# Substitutions in a nanobody against a polyhydroxyalkanoic acid system protein

The target is a polyhydroxyalkanoic acid system protein from Acidobacteriota.

Target sequence: MRGATGTGPVVGLRRMSTLTIEVPTIKGMDDLRETLDAALHEEFPGGMLKWRWEGDVIELWGPGAKGRILREEGQLVGRADLGPPASLMRPVIEKKMTRVLQKVAV

Starting nanobody, numbered sequentially along the chain: QVQLQESGGGLVMTGGSLRLSCAVSGRTSDVVAIAWFRQAPGKEREFVSGMSWDGGDSYSADSVKDRFTISRDKTKNTVYLQMNSLKPEDTAVYYCAAADPDSPGFFFDFRGADYWGQGTQVTVSS

Predicted complex (target, then binder):
């Protein structure tokens, strides 16, 4: 027996795709905080991508997107799961995030 | 450069169907995603339905998601919007729009699309 009225449309299963970007850096996350925030604002204006620092990790999210940026073994790493609508723009998101990480890693 | 040309608009009765076409030409290797937008008289242009150029994902606005389907014929570089169960509130000029790798954002803001067609009128009568 259904516990709630089920009159809404049936939503099909969405595919999620994984995006991983790794950029070498000798900098620690303490050295990267201000420049990471600035680069993210520059590449993702308009408020659709949001982020929050959780210790030395950035948690990020937007419409259909969830990810994080962290430092691992000499690299600055971005990992995300993308579904619609963000996944429609995956090549753009990948290019922009690569630019963010590359810019701050120098 | 990418050029877009819509066709398939017209007059249709409530409950009817239409299929819009968007022919994509020029440097189509630069296209990342394509979407349909519409603009009714006196209203702002709004997102209708979009898809990644590779065909892996699509997304439709809530108001149309059970009635409209976006698809692509890869052999012809043509994108379609199948519109079923049409209502008078679907009356609008329909535009196709495309983004390239340098697009400023997501397709939810029409300013994020780089290329636009000229539009095709859809009129749904009672």
């Amino acid at each position: 027996m259904r516990g709630a009225t089920g009159t809404g449309p049936v939503v099909g299963l969405r595919r999620m795709s994984t995006l991983t970007i790794e950029v070498p850096t000798i900098k620690g996350m303490d050295d990267l905080r201000e420049t990471l925030d600035a680069a993210l604002h520059e590449e993702f204006p308009g408020g659709m991508l949001k982020w929050r620092w959780e210790g030395d990790v950035i948690e990020l999210w937007g419409p259909g997107a969830k990810g994080r940026i962290l430092r691992e073994e000499g690299q600055l790493v971005g990992r995300a799961d993308l579904g619609p609508p963000a996944s429609l723009m995956r090549p753009v998101i990948e290019k922009k995030m690569t630019r963010v990480l590359q810019k701050v890693a120098v | 450069q990418v050029q877009l040309q819509e066709s398939g608009g017209g007059l249709v009765m409530t409950g009817g169907s239409l299929r819009l076409s968007c022919a994509v030409s020029g440097r189509t290797s630069d296209v990342v995603a394509i979407a349909w937008f519409r603009q009714a008289p006196g209203k702002e242009r709004e997102f209708v339905s979009g898809m990644s150029w590779d065909g892996g994902d699509s997304y439709s606005a809530d108001s149309v998601k059970d009635r409209f389907t976006i698809s692509r014929d890869k052999t012809k570089n043509t994108v379609y919007l199948q519109m079923n169960s049409l209502k008078p509130e679907d009356t609008a000029v329909y535009y196709c729009a495309a983004a390239d790798p340098d697009s400023p954002g997501f397709f939810f803001d029409f300013r994020g699309a780089d290329y636009w067609g000229q539009g095709t009128q859809v009129t749904v009568s009672s």

All structures and binding outcomes described here come from computation, and none is an experimental measurement.

## Step 1: G50H/S52A/F108Y

Predicted binding is greatly reduced by G50H/S52A/F108Y. In the parent sequence, the best design so far, CDR2 residue G50 grazes target L88 and S52 rests against it. In CDR3, F108 lies against target M48, P63 and P85.

The variant cannot be placed reliably on the target. Histidine may crowd the space left by glycine, or the tyrosine hydroxyl may sit poorly among nonpolar neighbors, but their effects cannot be separated. The starting sequence remains the parent.

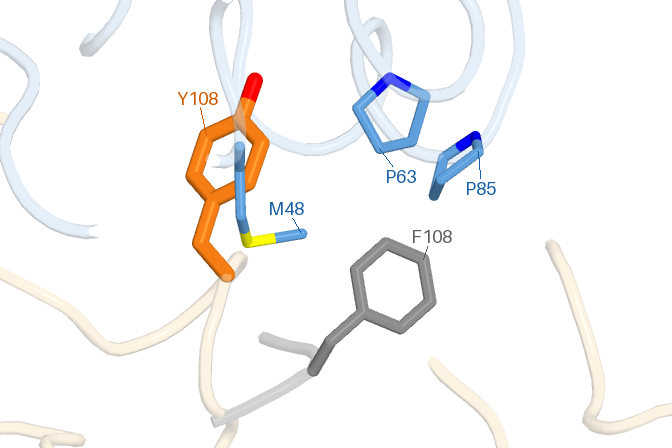
F108Y, overlaid on the parent's pose near target M48, P63 and P85, with the old side chain in gray, the new one in orange and target residues in blue. These views use one predicted model apiece and draw its polar contacts as dashes; only those that persist from model to model count as bonds in the text.

## Step 2: A99S

A99S is predicted to be harmful. The methyl group of this CDR3 alanine touches M89 in a target helix, whereas the serine variant has no dependable binding geometry. Serine is only slightly larger, so polarity is the likelier problem: a hydroxyl beside methionine may give up water without finding a good hydrogen-bond partner. Alanine stays.

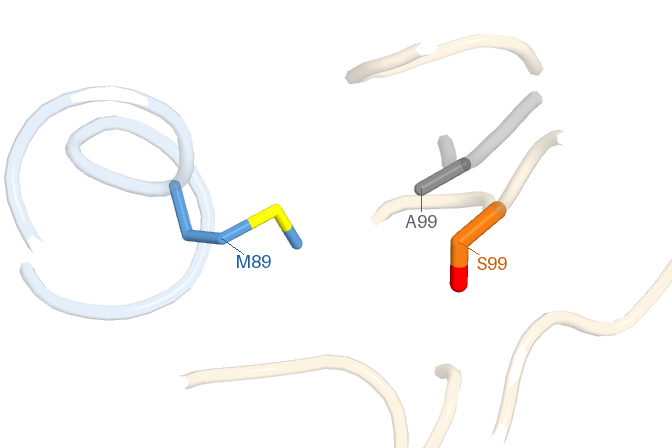
A99S beside target M89.

## Step 3: S52W/S58M/F106M

The combination S52W/S58M/F106M underperforms badly in silico and is set aside. In the parent's CDR2, S52 meets target L88, while S58 only brushes target P84 and L88. CDR3 residue F106 engages a hydrophobic group formed by target M48, M89 and I93.

How the variant would sit is uncertain. The substitutions add considerable bulk to CDR2 and trade a rigid ring for a flexible chain in CDR3, and either could be costly.

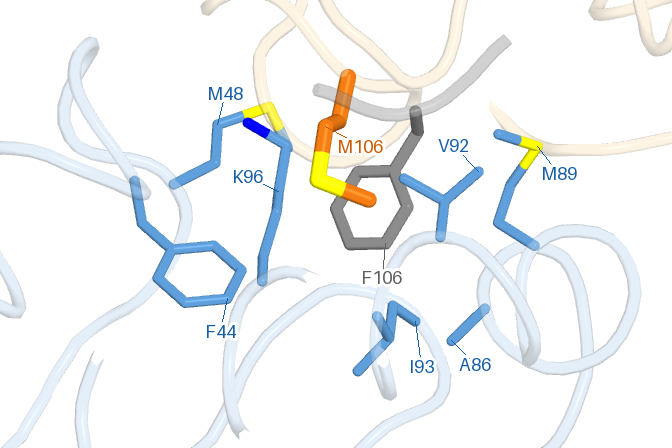
F106M among target residues including F44, M48, M89 and I93.

## Step 4: D57W

With D57W, predicted binding falls sharply. D57, in CDR2, lies against target P84 and L88 and forms a hydrogen bond with target S87. No trustworthy arrangement emerges with tryptophan, which is much larger and cannot accept hydrogen bonds as a carboxylate does. Nearby nonpolar residues evidently do not guarantee room for a large ring, and aspartate is retained.

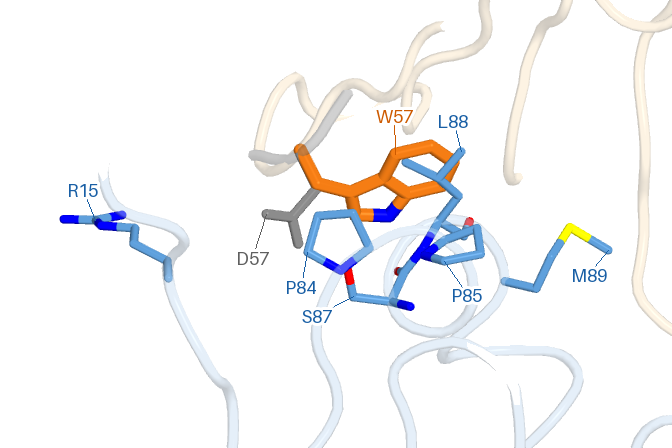
D57W, overlaid on the parent's pose near target P84, S87 and L88.

## Step 5: Y59S

Y59S reduces predicted binding. The CDR2 tyrosine covers target P84 and P85, a favorable type of pairing in which an aromatic face meets the ring hydrogens of proline. The serine variant's contacts are unresolved, but so short a side chain probably cannot cover the same surface. Tyrosine is kept.

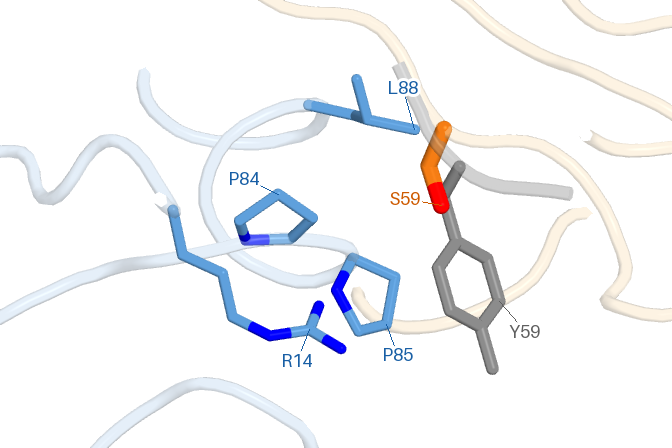
Y59S near target P84, P85 and L88.

## Step 6: S52D/S103I/F106S

S52D/S103I/F106S is predicted to be very harmful and is not adopted. The parent has S52 against target L88, and F106 against target M48, M89 and I93. Its CDR3 residue S103 makes only glancing contact with target M89, V92 and K96.

The variant has no well-defined placement. A charge beside leucine and the removal of a ring from a hydrophobic patch are both plausible causes, and they obscure whatever isoleucine contributes.

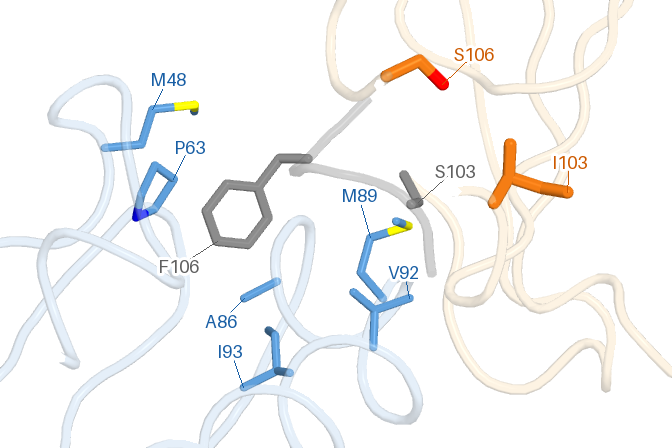
F106S and S103I, overlaid on the parent's pose near target M48, M89, V92 and I93.

## Step 7: P104D

Predicted binding is essentially unchanged by P104D. Proline and aspartate at this CDR3 position both just reach target K96. A negative charge near lysine might seem attractive, but no salt bridge appears, perhaps because both groups remain well solvated at the edge of the interface. With no clear gain, the parent keeps proline.

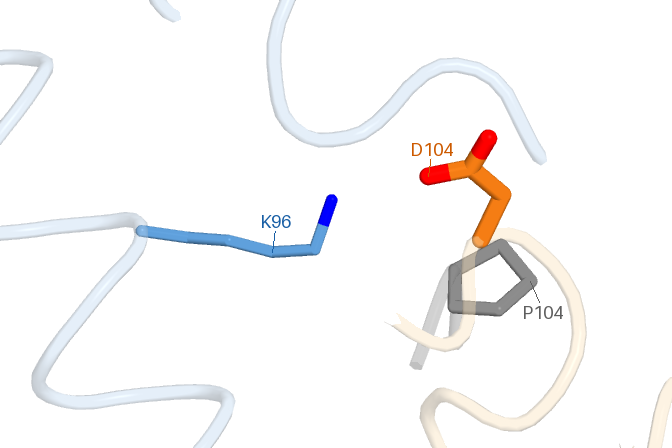
P104D near target K96.

## Step 8: F107R

F107R underperforms the parent sequence in silico. The CDR3 phenylalanine presses against target M89, whose sulfur and methyl group are good partners for an aromatic ring. The arginine variant cannot be positioned with confidence. Its charged, strongly hydrated tip is probably a poor replacement for that nonpolar face, and F107 remains.

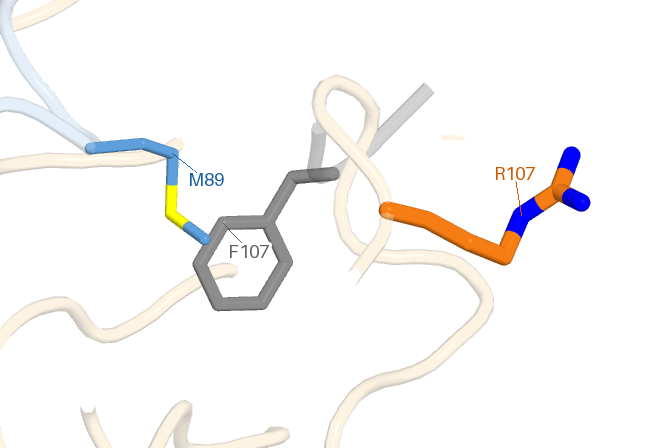
F107R beside target M89.

## Step 9: S52T

S52T is predicted to be harmful. Serine at this position adjoins target L88, and the threonine variant loses a reliable binding geometry. Since the hydroxyl is conserved, the added methyl branch is the natural suspect. The site may have little room close to the backbone, although no clash is established. The substitution is dropped.

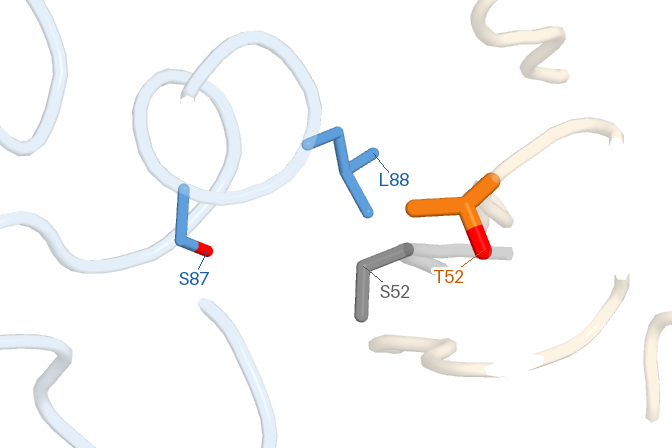
S52T near target S87 and L88.

## Step 10: V32L/S52G/S103N

A large reduction in predicted binding follows V32L/S52G/S103N. In the parent, CDR1 residue V32 fits against target P91 and V92, S52 meets target L88, and S103 skims target M89, V92 and K96.

The variant's contacts cannot be assigned. Leucine may be too long for the space valine occupies, and glycine may loosen CDR2, but no substitution is isolated here. None is carried forward.

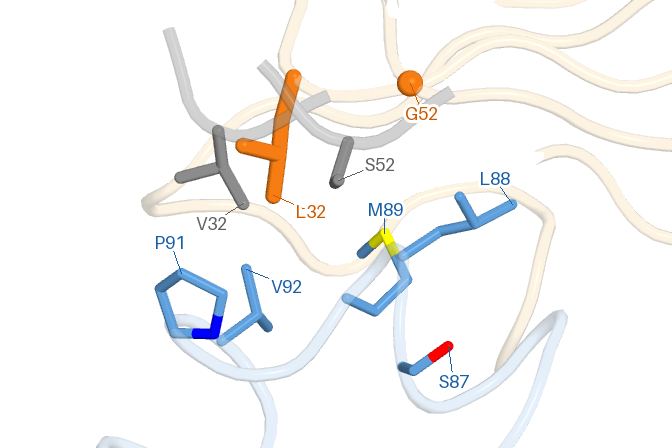
V32L and S52G near target L88, P91 and V92.

## Step 11: F108R

Predicted binding is reduced with F108R. The parent's ring spans M48 and P63, both in target loops, and helical P85. Arginine yields no dependable model of the complex. These three target residues offer nothing to balance a positive charge, which probably makes phenylalanine the better fit. It stays in place.

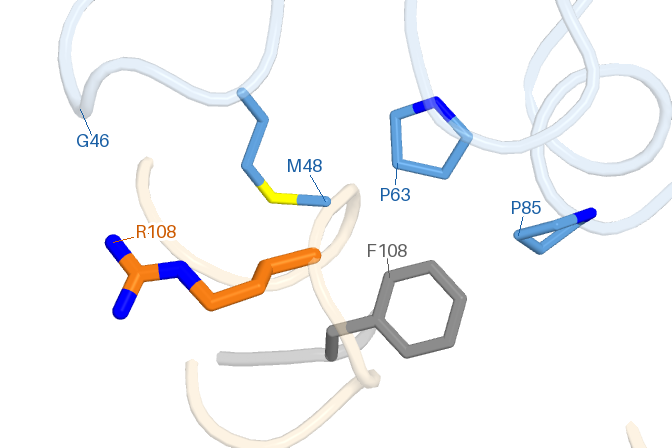
F108R near target M48, P63 and P85.

## Step 12: S52Q/Y59N/F107Y

S52Q/Y59N/F107Y underperforms in silico, so the parent sequence stands. The original residues all meet nonpolar partners on the target: S52 touches L88, Y59 covers P84 and P85, and F107 contacts M89.

The variant's orientation is uncertain. Losing the ring at binder position 59 could be sufficient, as Y59S suggests, so this step says little about whether position 107 tolerates a tyrosine.

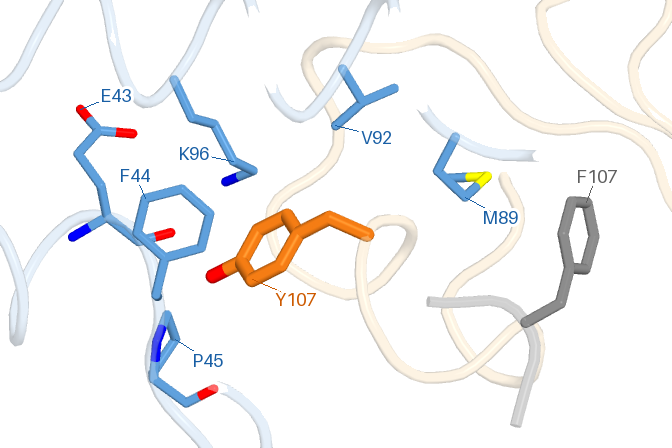
F107Y, overlaid on the parent's pose near target residues including F44, M89 and V92.

## Step 13: F106V/F107L/F108M

F106V/F107L/F108M is predicted to be harmful. Together, the three CDR3 phenylalanines cover target M48, P63, P85, M89 and I93. Their replacements are all hydrophobic, yet the variant finds no convincing fit.

Hydrophobicity alone therefore seems insufficient. The size or flat shape of at least one ring probably matters, though this step cannot say which. All three are retained.

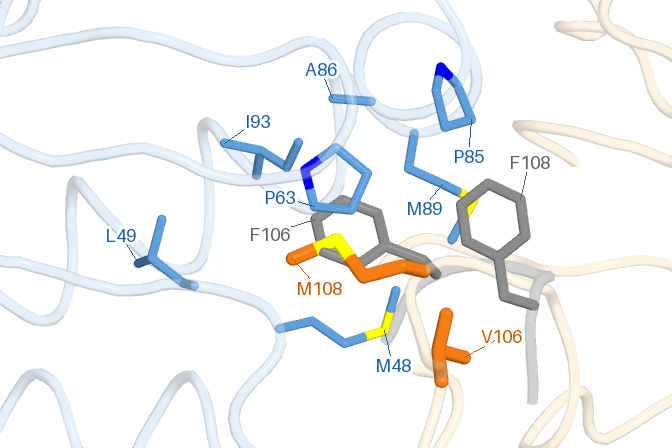
F108M and F106V, overlaid on the parent's pose near target M48, P63, P85, M89 and I93.

## Step 14: S52A/D109E/G112N

Predicted binding is improved by S52A/D109E/G112N. In CDR3, D109 has no persistent contact with the target, but the longer E109 reaches target M48. A52 touches target L88 more lightly than serine does, and position 112, also in CDR3, makes no lasting contact as either glycine or asparagine. Nearby, binder F106 gains contacts with target F44 and L49, and binder F107 with target P85.

Glutamate's extra methylene may supply useful reach, and the loop may settle more closely on the target, but no single substitution can take the credit. The presence of S52A here does suggest that the loss in step 1 involves G50H or F108Y. This variant becomes the parent sequence.

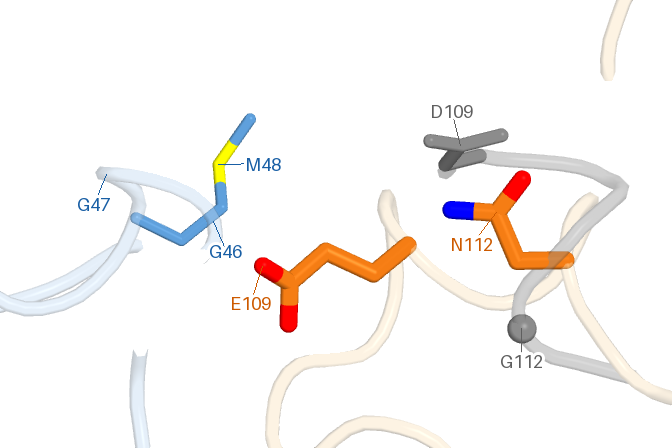
D109E and G112N, with target G46, G47 and M48.

## Step 15: Y59E

Y59E is predicted to be severely harmful. In the new parent, Y59 lies against target L88 as well as P84 and P85. With glutamate, the complex is no longer modelled reliably. As with serine and asparagine, the aromatic surface is gone, and placing a charge beside these nonpolar residues may add a further cost. Tyrosine stays.

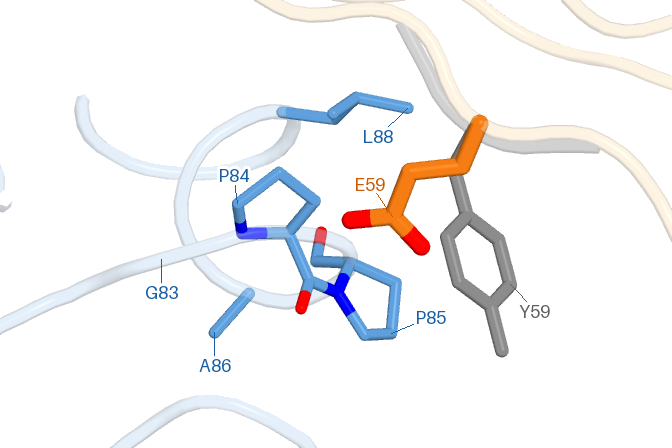
Y59E, overlaid on the parent's pose near target P84, P85 and L88.

## Step 16: G105P

G105P outperforms the parent sequence in silico. The CDR3 glycine only grazes target M89, V92, I93 and K96, whereas proline makes firm contact with target F44 and K96. The surrounding loop adjusts: binder F110 gains target M89, F106 gives up target F44 and A86, and F107 gives up target P85.

Proline offers a nonpolar ring to the target's phenylalanine and to the hydrocarbon stem of its lysine. It also restricts the backbone, which may lower the cost of ordering CDR3. Either effect could outweigh the lost contacts. G105P joins the parent sequence.

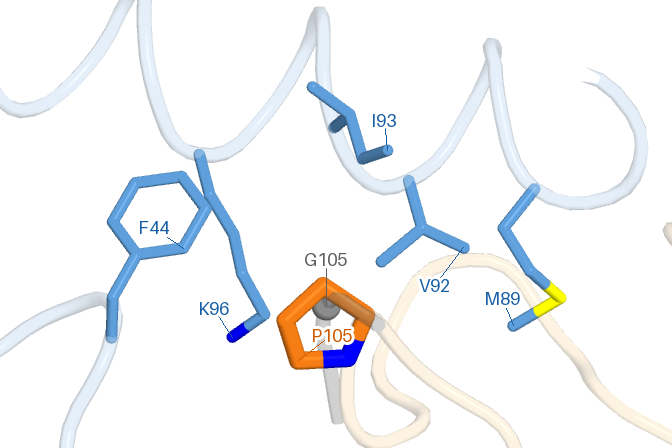
G105P with target F44, K96 and neighboring M89, V92 and I93.

## Step 17: F110E

With F110E, predicted binding is reduced. CDR3 residue F110 rests against target M89, but glutamate leaves that partner and only brushes target P45 and M48. Binder F106 loses target L49, F107 loses target L88, and F108 loses target M48. New contacts between binder A33 and target L88, and between binder F106 and target A86, apparently do not compensate.

The spread of these changes suggests that F110 both covers the methionine and supports the neighboring rings. Phenylalanine is kept.

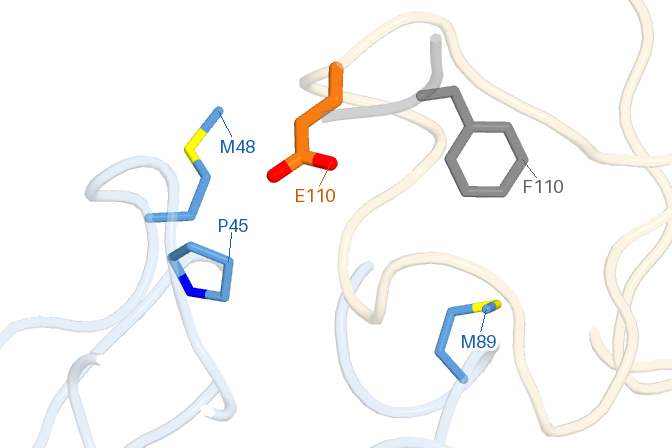
F110E near target P45, M48 and M89.

## What the target wants from a binder

The best design overall is the one from step 16, carrying S52A/G105P/D109E/G112N. It far outperforms the starting nanobody in silico, and its interface is predicted with moderate confidence.

Final sequence: QVQLQESGGGLVMTGGSLRLSCAVSGRTSDVVAIAWFRQAPGKEREFVSGMAWDGGDSYSADSVKDRFTISRDKTKNTVYLQMNSLKPEDTAVYYCAAADPDSPPFFFEFRNADYWGQGTQVTVSS

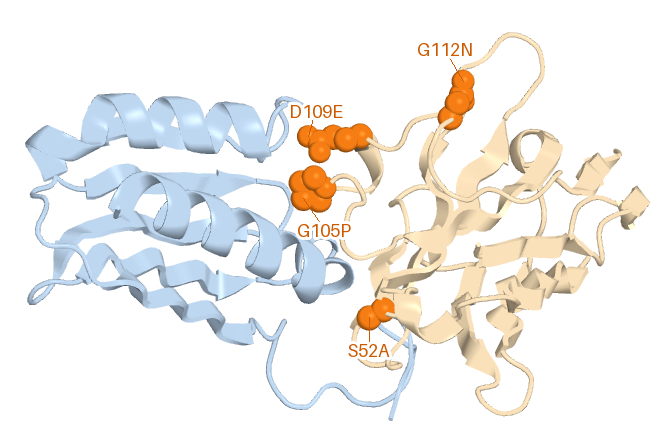
The final complex, with the target in pale blue, the binder in pale orange and side chains that differ from the start as orange spheres.

The predictions favor an aromatic CDR3 laid across a largely nonpolar surface. Binder F106 meets target M48, L49 and P63; F107 meets L88 and M89; F108 meets M48 and P63; and F110 meets M89. Alanine is preferred to serine at binder position 99, also against target M89. Proline suits position 105, beside target F44 and K96. Binder E109 reaches target G46 and M48, although its benefit is seen only together with A52 and N112.

In CDR2, the predictions favor tyrosine at 59 over target P84, P85 and L88, aspartate at 57 for its hydrogen bond to target S87, and a small, unbranched serine or alanine at 52. Binder V32 contacts target P91 and V92, and binder D102 forms salt bridges with target K95 and R99, but neither position is tested alone. Peripheral position 104 accepts either proline or aspartate.

The changes predicted to weaken binding, and so to be avoided, are charges in place of the rings at binder positions 59, 107, 108 and 110, a small polar residue at 59 or 99, branching at 52, a bulky ring at 57, and wholesale exchange of F106, F107 and F108 for aliphatic side chains.